# Fitting a minibinder to an acidic surface of a YbjN domain protein

A surface rich in carboxylates is hard to bind, because every charged group that a partner covers must give up water and find something in exchange. The site considered here, on a YbjN domain-containing protein from Sphingomonadales, poses that problem. Acidic residues lie along its strands and loops, interspersed with arginines, small polar side chains and hydrophobic patches.

Target sequence: MMKRLILVGAAALSCAGGAQAQTVTAQNPQGMLNAITAAGYEATLSTDSAGDPMIDTELGGYRVNVLFYGCDETSHTGCDSVQLSTGFDRKTPMDPARALHIAREWRFLAVSLDDEGDPYLRWDIMTGSGIPQSVFMTALRRYGETLGDAGEIIFEDE

Starting 66-residue minibinder: QKFQFSQAEAAVILEVYDELRAASDGGEVSLSDVVRELRARGVEIDTNRELRLFLEAERGAKFTDA

In silico complex, binder last:
């Protein structure tokens, strides 16, 4: 005896729609700022020296710049990505082998040394026209956690 | 790569440098003095190299200690 499979599909009672996930995009710097501050971080939206948007915040106990890239060169709008960036001013150059050890040890940031051997910890996030706010905020939180850990050892060999 | 300071911070950096240069003998300025004055005005710079490169580009700055 074959039972009829009568699944009552999702009813028309969903006409209000499900909750819409918030998105974040470098095309909307104020929206990105709002996402960061809503998560409880102090942050300020400003303009960088090239005229593009930038956000200053504090993550993992360090000042972090959110640098906007892919912007229209004339209007300084329509940016498609950001870079989280923190530099550390050392008295002595960091040994490149030490920088490579940091790069191997942790995820969610990349390490480089400038010409004076100062380390920069950076992470690029493509947003295009939008990514889920939860994805962006997870990337930012992971960067901050890792930044805090790396920051504890940046000066140990000085 | 971008300089990691705002237009407002850049303006203060230039003002501080111009003041110290005007008070200098021979036009060379101490980069350490620039950093100290910026901190007194609430401007923090990630690295001294970034500050020096900016001032070299914008003013042709010469430093006694860099």
């Amino acid at each position: 005896m074959m039972k009829r499979l009568i699944l009552v599909g999702a009813a028309a009672l969903s006409c209000a729609g499900g909750a819409q996930a918030q998105t974040v995009t470098a095309q909307n710097p104020q929206g990105m700022l709002n996402a960061i501050t809503a998560a409880g971080y102090e942050a300020t939206l400003s303009t960088d020296s090239a005229g593009d948007p930038m956000i200053d915040t504090e993550l993992g106990g360090y000042r972090v710049n959110v640098l906007f890239y892919g912007c229209d060169e004339t209007s300084h709008t329509g940016c498609d990505s950001v870079q989280l960036s923190t530099g550390f001013d050392r008295k002595t150059p960091m040994d490149p082998a030490r920088a490579l050890h940091i790069a191997r040890e942790w995820r969610f940031l990349a390490v480089s040394l400038d010409d004076e051997g100062d380390p920069y910890l950076r992470w690029d996030i493509m947003t295009g026209s939008g990514i889920p706010q939860s994805v962006f905020m997870t990337a930012l939180r992971r960067y901050g956690e890792t930044l805090g850990d790396a920051g504890e050892i940046i000066f140990e060999d000085e | 790569q971008k300089f990691q300071f705002s237009q407002a911070e850049a303006a203060v950096i230039l003002e501080v440098y111009d003041e110290l240069r005007a008070a200098s003998d021979g036009g060379e300025v101490s980069l350490s003095d620039v950093v100290r004055e910026l901190r007194a005005r609430g401007v923090e710079i990630d690295t001294n190299r970034e500050l020096r490169l900016f001032l070299e580009a914008e003013r042709g700055a010469k430093f006694t200690d860099a």

All structures and binding effects described here were computed, and none was measured. In each round, substitutions were made together on the template, meaning the best design so far, and the variant was compared with it.

## The N-terminal segment and the approach to helix 3

Round 1 combined F3K with R52G and was predicted to weaken binding greatly. Binder F3, in the N-terminal loop, had only grazed target S49 and L67, whereas R52 in helix 3 had formed a salt bridge with target E116. Glycine removes that charge pair and tends to destabilize helices, a plausible cost, though the variant had no reliable pose to inspect.

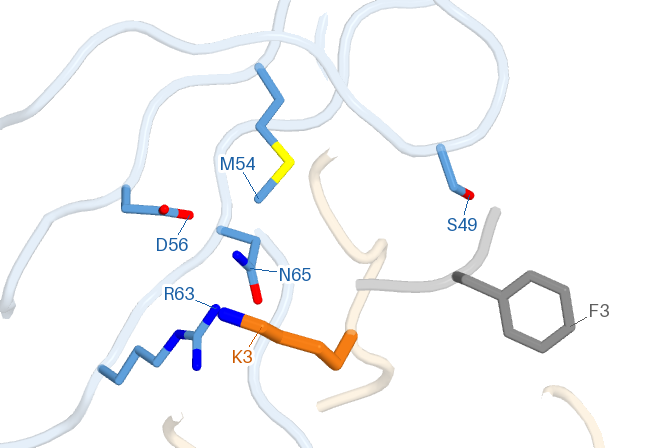
F3K is overlaid on the template's pose near target S49, M54 and R63, with the old side chain gray, the new one orange and target residues blue. The close-ups each come from a single predicted structure, whose polar contacts are dashed; only those that persist from model to model count as bonds in the text.

In round 2, F5E, E9R and D46T underperformed badly in silico, leaving the binding mode uncertain. Binder F5 had paired its backbone with target S49, E9 in helix 1 had formed a salt bridge with target R63, and loop residue D46 had hydrogen-bonded to the backbone of target G87. Reversing the charge at position 9 may have set one arginine against another.

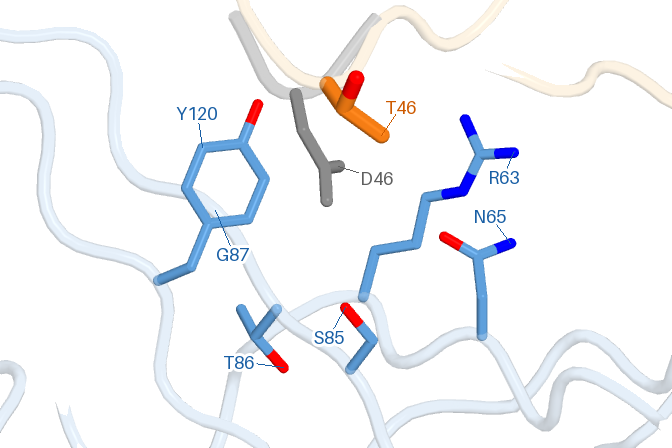
D46T is superimposed on the template's pose beside target R63, G87 and Y120.

The A10M and T47I pair of round 3 left predicted affinity about the same, and the template was kept. Methionine in helix 1 packed against target S49, which alanine had hardly reached. Isoleucine in the loop still touched target G87 and Y120, but lost threonine's hydrogen bond to Y120 and its contacts with D89 and D118. Binder E50 picked up a bond to Y120 while Q1 lost contacts, so gains and losses may have cancelled.

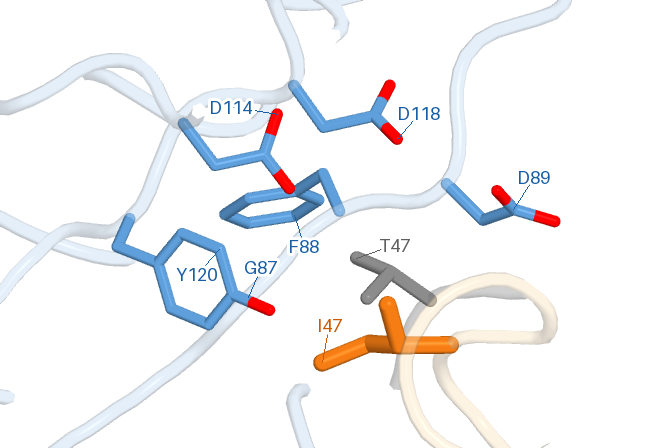
T47I is shown among target G87, D89, D118 and Y120.

With E44R and D46G, round 4 was inferior by the score. These binder loop residues had hydrogen-bonded to target R63 and G87, respectively. No dependable pose emerged, but exchanging two acids for an arginine and a flexible glycine could have made the loop a poorer neighbour for R63.

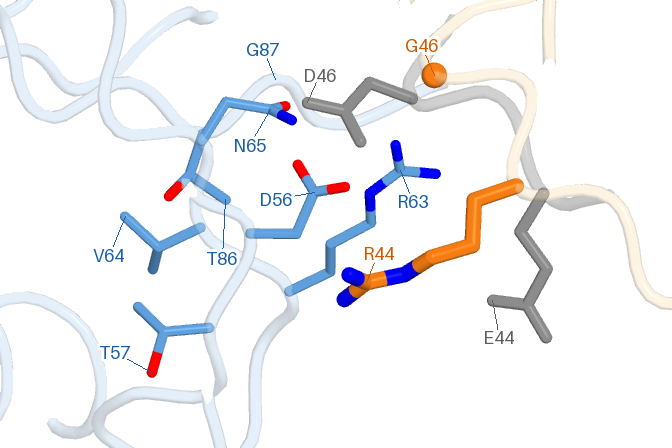
D46G and E44R are placed on the template's pose near target R63, N65 and G87.

Round 5 introduced Q1R and Q7A, which were expected to reduce affinity. Binder Q1 had hydrogen-bonded to target Y69 and rested against R122, where another positive charge might be repelled. Q7 in helix 1 had bonded to target T47 through the backbone, which alanine can also do. That casts suspicion on Q1R, although the variant's placement was unresolved.

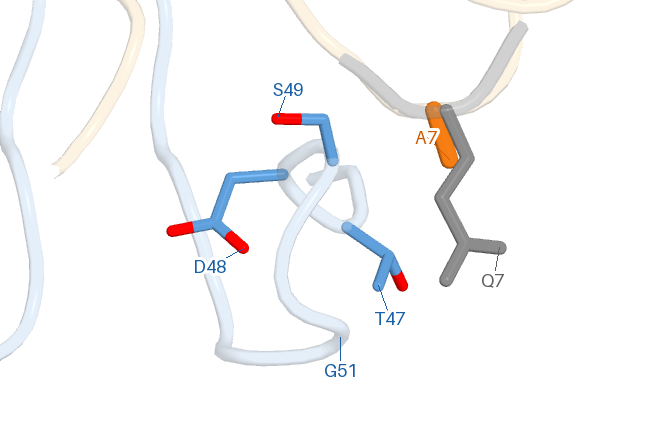
Q7A appears beside target T47, D48 and S49.

## The polar patch around target N65

Q4T, E9S and E50A, tested in round 6, were predicted to weaken binding sharply and gave no credible pose. Binder Q4 had reached from the N-terminal loop to hydrogen-bond with target N65, S85 and R122, a network that a short, branched threonine would struggle to reproduce. E9S also removed the salt bridge to target R63, while E50 in helix 3 had merely brushed target Y120.

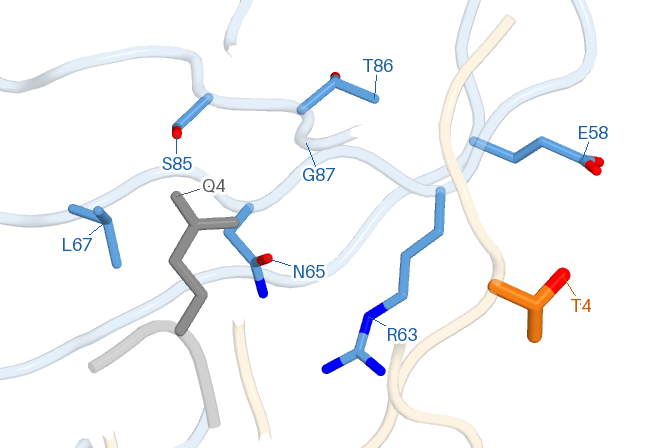
Q4T is overlaid on the template's pose near target N65, L67 and S85.

Round 7 paired S6E with E9I and proved far inferior by the score. Binder loop residue S6 had sat lightly against target D48, M54 and their neighbours, so glutamate may have brought unwelcome bulk and charge. Isoleucine could not maintain E9's pairing with target R63. With no settled pose, either explanation remained possible.

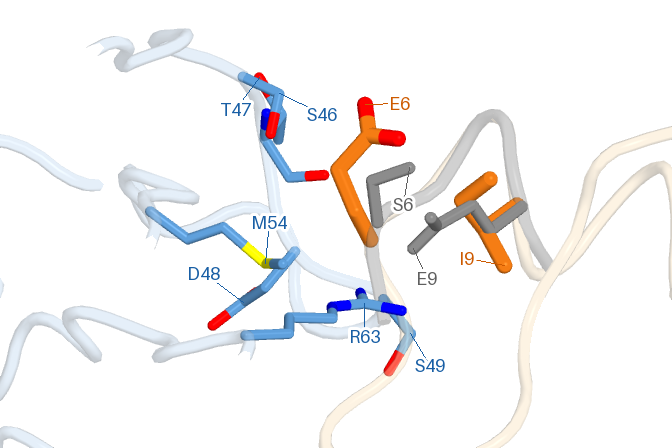
S6E and E9I are superimposed on the template's pose by target D48, M54 and R63.

For round 8, Q4E, F5M and D46I underperformed in silico and could not be placed with confidence. Glutamate resembles glutamine in shape, but its side chain cannot donate hydrogen bonds, which may matter beside target N65 and S85. Isoleucine gave up the polar group with which binder D46 had bonded to target G87. Methionine could in principle have retained F5's backbone bond.

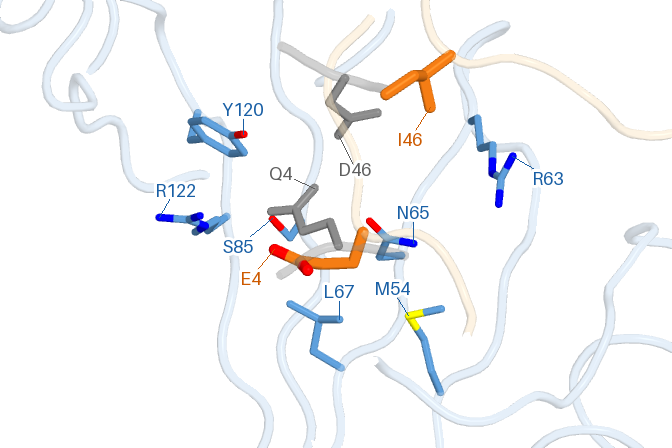
Q4E and D46I are shown with target R63, N65, S85 and Y120.

Round 9 brought Q4N and A57E, which were expected to enhance affinity greatly, and this variant became the template. Asparagine kept the hydrogen bonds to target R63 and S85, and its backbone bonded to N65. It relinquished target L67, Y120 and R122, while binder E50 gained packing and a hydrogen bond with Y120. The shorter amide may have let the loop sit more snugly. Position 57 in helix 3 had no lasting target contact before or after, but an indirect contribution could not be excluded.

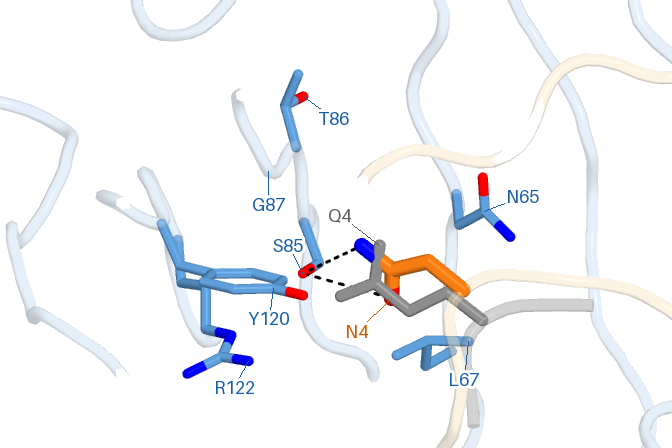
Q4N is drawn among target N65, S85, Y120 and R122.

## The acidic loops and the strands between them

In round 10, E44Q and R49D were predicted to weaken binding. Glutamine preserved the backbone bond from binder position 44 to target R63. In helix 3, however, aspartate lost R49's salt bridge with target D115 and lay close to the like charges of D114 and E116. Repulsion was a likely contributor, and binder E50 also lost its hold on target Y120.

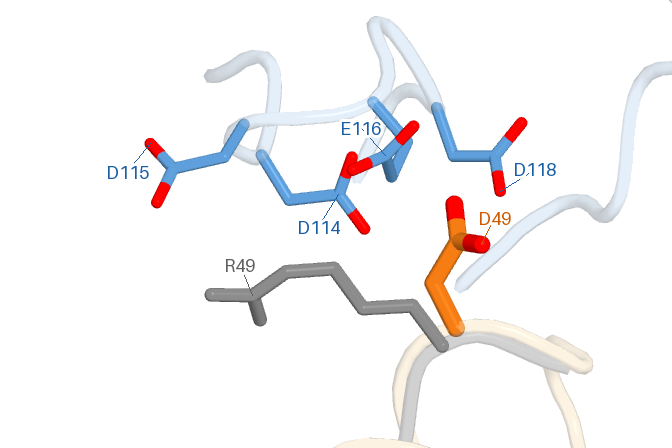
R49D faces target D114, D115 and E116.

K2R, N4R and S6T made the round 11 variant far inferior by the score, with no trustworthy pose. Binder K2 had formed salt bridges with target D48 and D52, and S6 had made only glancing contacts. The most drastic change was at position 4, where a long cation may not have fitted the space asparagine occupied by target N65 and S85.

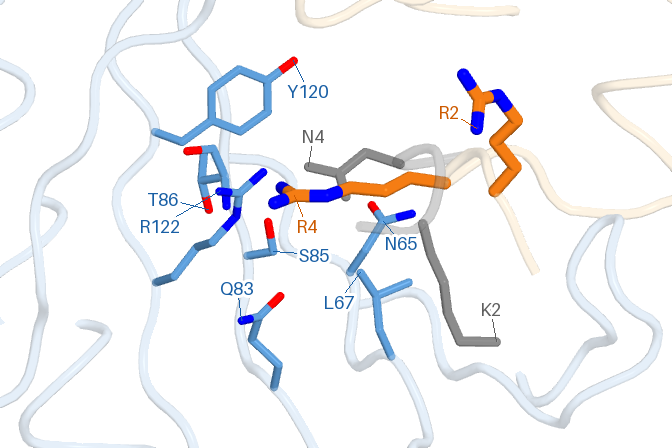
N4R and K2R are placed on the template's pose near target N65, L67, S85 and R122.

Round 12 combined K2R with R52E, and a large reduction in affinity was expected. Arginine at binder position 2 kept the salt bridge to target D48 and bonded to the backbones of P53 and F68, but lost D52 and Y69. At binder position 52, attraction to target E116 became a close approach of like charges. Both ends of the interface thus lost a charge pair, which may explain the decline.

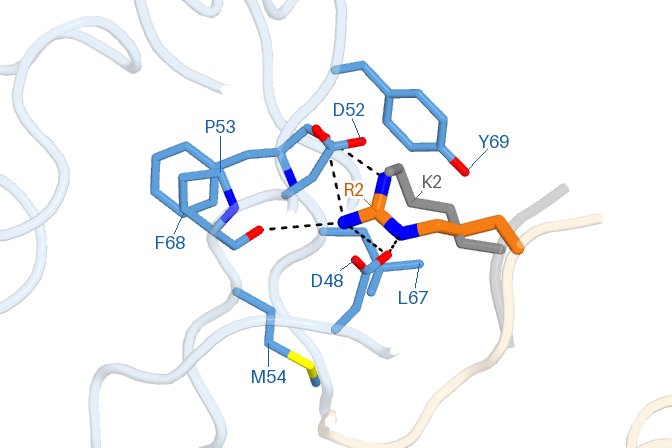
K2R is shown with target D48, D52, P53 and F68.

The S6T, D46F and R49D variant of round 13 outperformed the template in silico and replaced it. Phenylalanine traded aspartate's bond to target G87, and the salt bridge it had made with R63 in the template, for broad packing across target R63, N65, S85, T86, G87 and Y120. Threonine settled against target M54, and binder E9 lost its pairing with R63.

Binder D49 bonded to the backbone of target D115 but still faced acidic side chains. Because R49D had also appeared in the weaker round 10 design, the new packing probably carried the gain, although no substitution was tested alone.

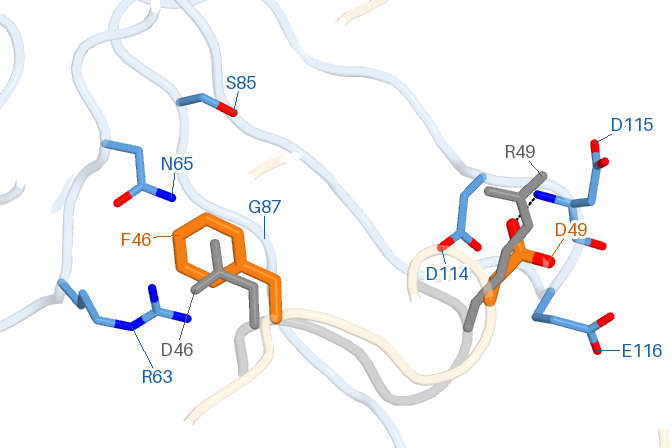
D46F and R49D are shown with target R63, N65, G87 and D114 to E116.

## The rim and centre of the interface

Round 14, comprising Q7A, E44Q and N48R, was about level by the score, so the template stayed. Alanine retained the backbone bond and packing with target T47. Binder Q44 exchanged a salt bridge with target R63 for a backbone hydrogen bond, while E9 regained its own bridge, perhaps compensating. R48 in helix 3 packed against target D89, which asparagine had scarcely touched in the template, without forming a salt bridge.

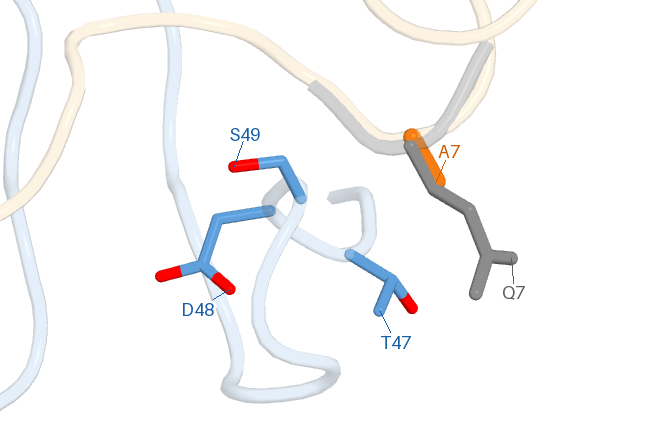
Q7A sits next to target T47, D48 and S49.

N4Y, T6E and F46Y were predicted in round 15 to weaken binding severely. Tyrosine at binder position 4 put a large ring where an amide had bonded to target N65 and S85. Glutamate replaced the threonine against target M54, and F46Y added a hydroxyl to a closely packed ring. Any of these could have disturbed the fit, and no clear pose distinguished them.

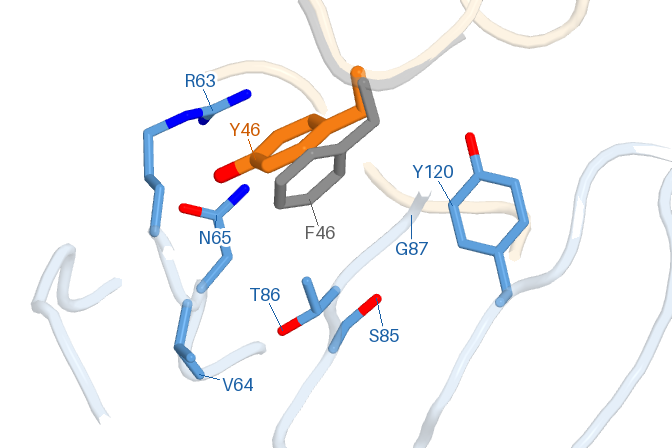
F46Y is overlaid on the template's pose among target R63, N65, G87 and Y120.

In round 16, Q7A and L51V left expected affinity essentially unchanged and were not carried forward. Alanine again kept the backbone bond to target T47, this time without the packing, which suggested that the glutamine side chain was dispensable. Binder position 51 in helix 3 made no persistent target contact as either residue. A new salt bridge between binder R39 and target D89 brought no evident net benefit.

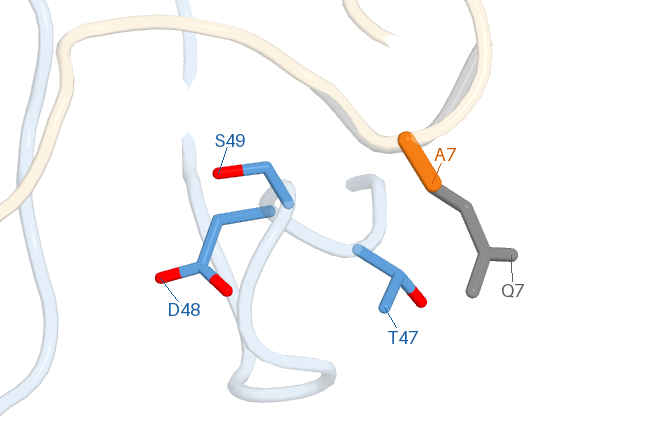
Q7A is drawn alongside target T47, D48 and S49.

Round 17 tried F5L with T47D and underperformed heavily in silico, yielding no convincing pose. Binder T47 had hydrogen-bonded to target D114 and Y120 and packed against D118, so aspartate would have placed a negative charge among acids. Leucine could still have supplied F5's backbone bond to target S49, though the ring may have had a structural role.

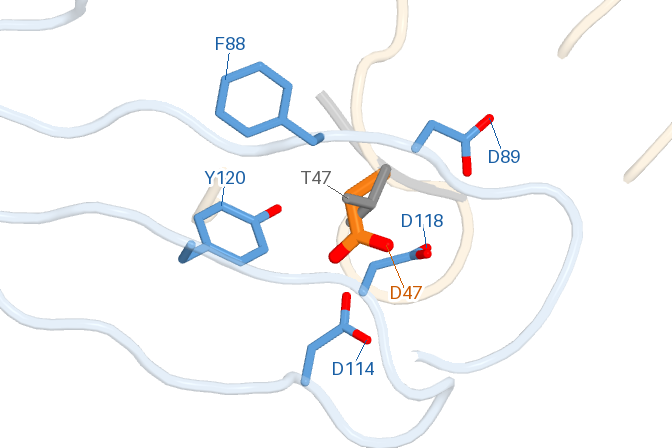
T47D is superimposed on the template's pose near target D114, D118 and Y120.

With N4R and Q7R, round 18 was far inferior by the score, and its binding mode was undetermined. Binder position 7 had relied on backbone bonding to target T47 and had tolerated alanine. Position 4 had held a compact amide against target N65 and S85, and its arginine, shared with round 11, was the likelier obstacle.

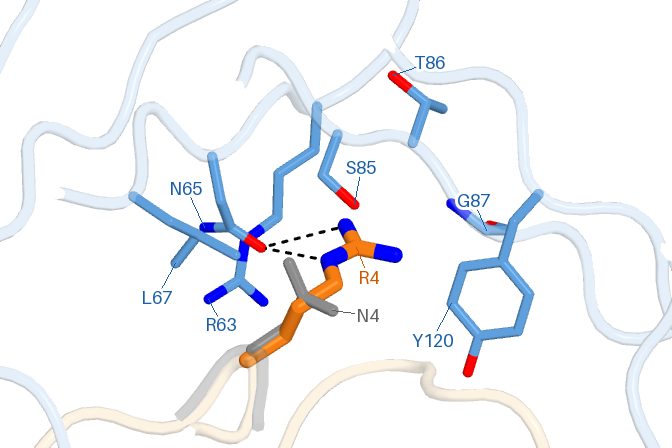
N4R is placed on the template's pose by target R63, N65 and S85.

## What the target asks of a binder

The best design came from round 13 and carried Q4N, S6T, D46F, R49D and A57E. It was predicted to bind far more strongly than the starting design, with a confidently modelled interface.

Final sequence: QKFNFTQAEAAVILEVYDELRAASDGGEVSLSDVVRELRARGVEIFTNDELRLFLEEERGAKFTDA

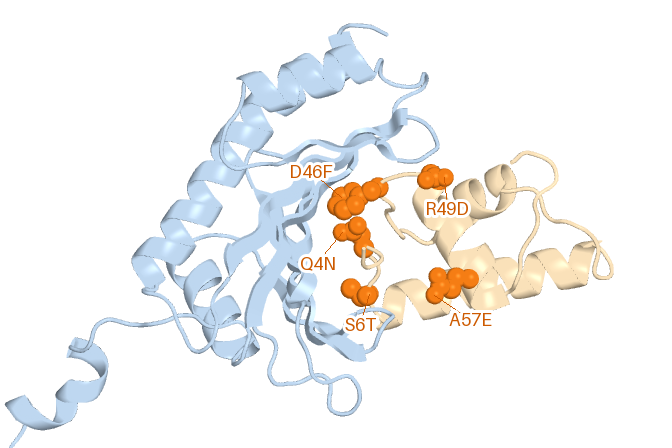
The final complex shows the target in pale blue, the binder in pale orange and the side chains that differ from the start as orange spheres.

The predictions favor an N-terminal segment anchored by polar contacts. Binder Q1 bonded to target Y69 and Q83, K2 paired with target D48 and D52, and a compact amide at position 4 met target N65 and S85. Binder positions 5 and 7 contributed backbone bonds to target S49 and T47, with a small, uncharged T6 against target M54.

In the loop before helix 3, they favor phenylalanine at binder position 46, lying across target S85 to G87 and Y120. An uncharged residue suited position 47, where threonine bonded to target D114 and Y120. An acid near target R63, finally supplied by binder E44, was a recurring feature. Binder D49 was tolerated among the target's acids, but was never shown to help.

The substitutions to avoid, judged only from combinations, are bulky or charged residues at binder position 4, acids at positions 6 and 47, and removal or reversal of the positive charge at position 52.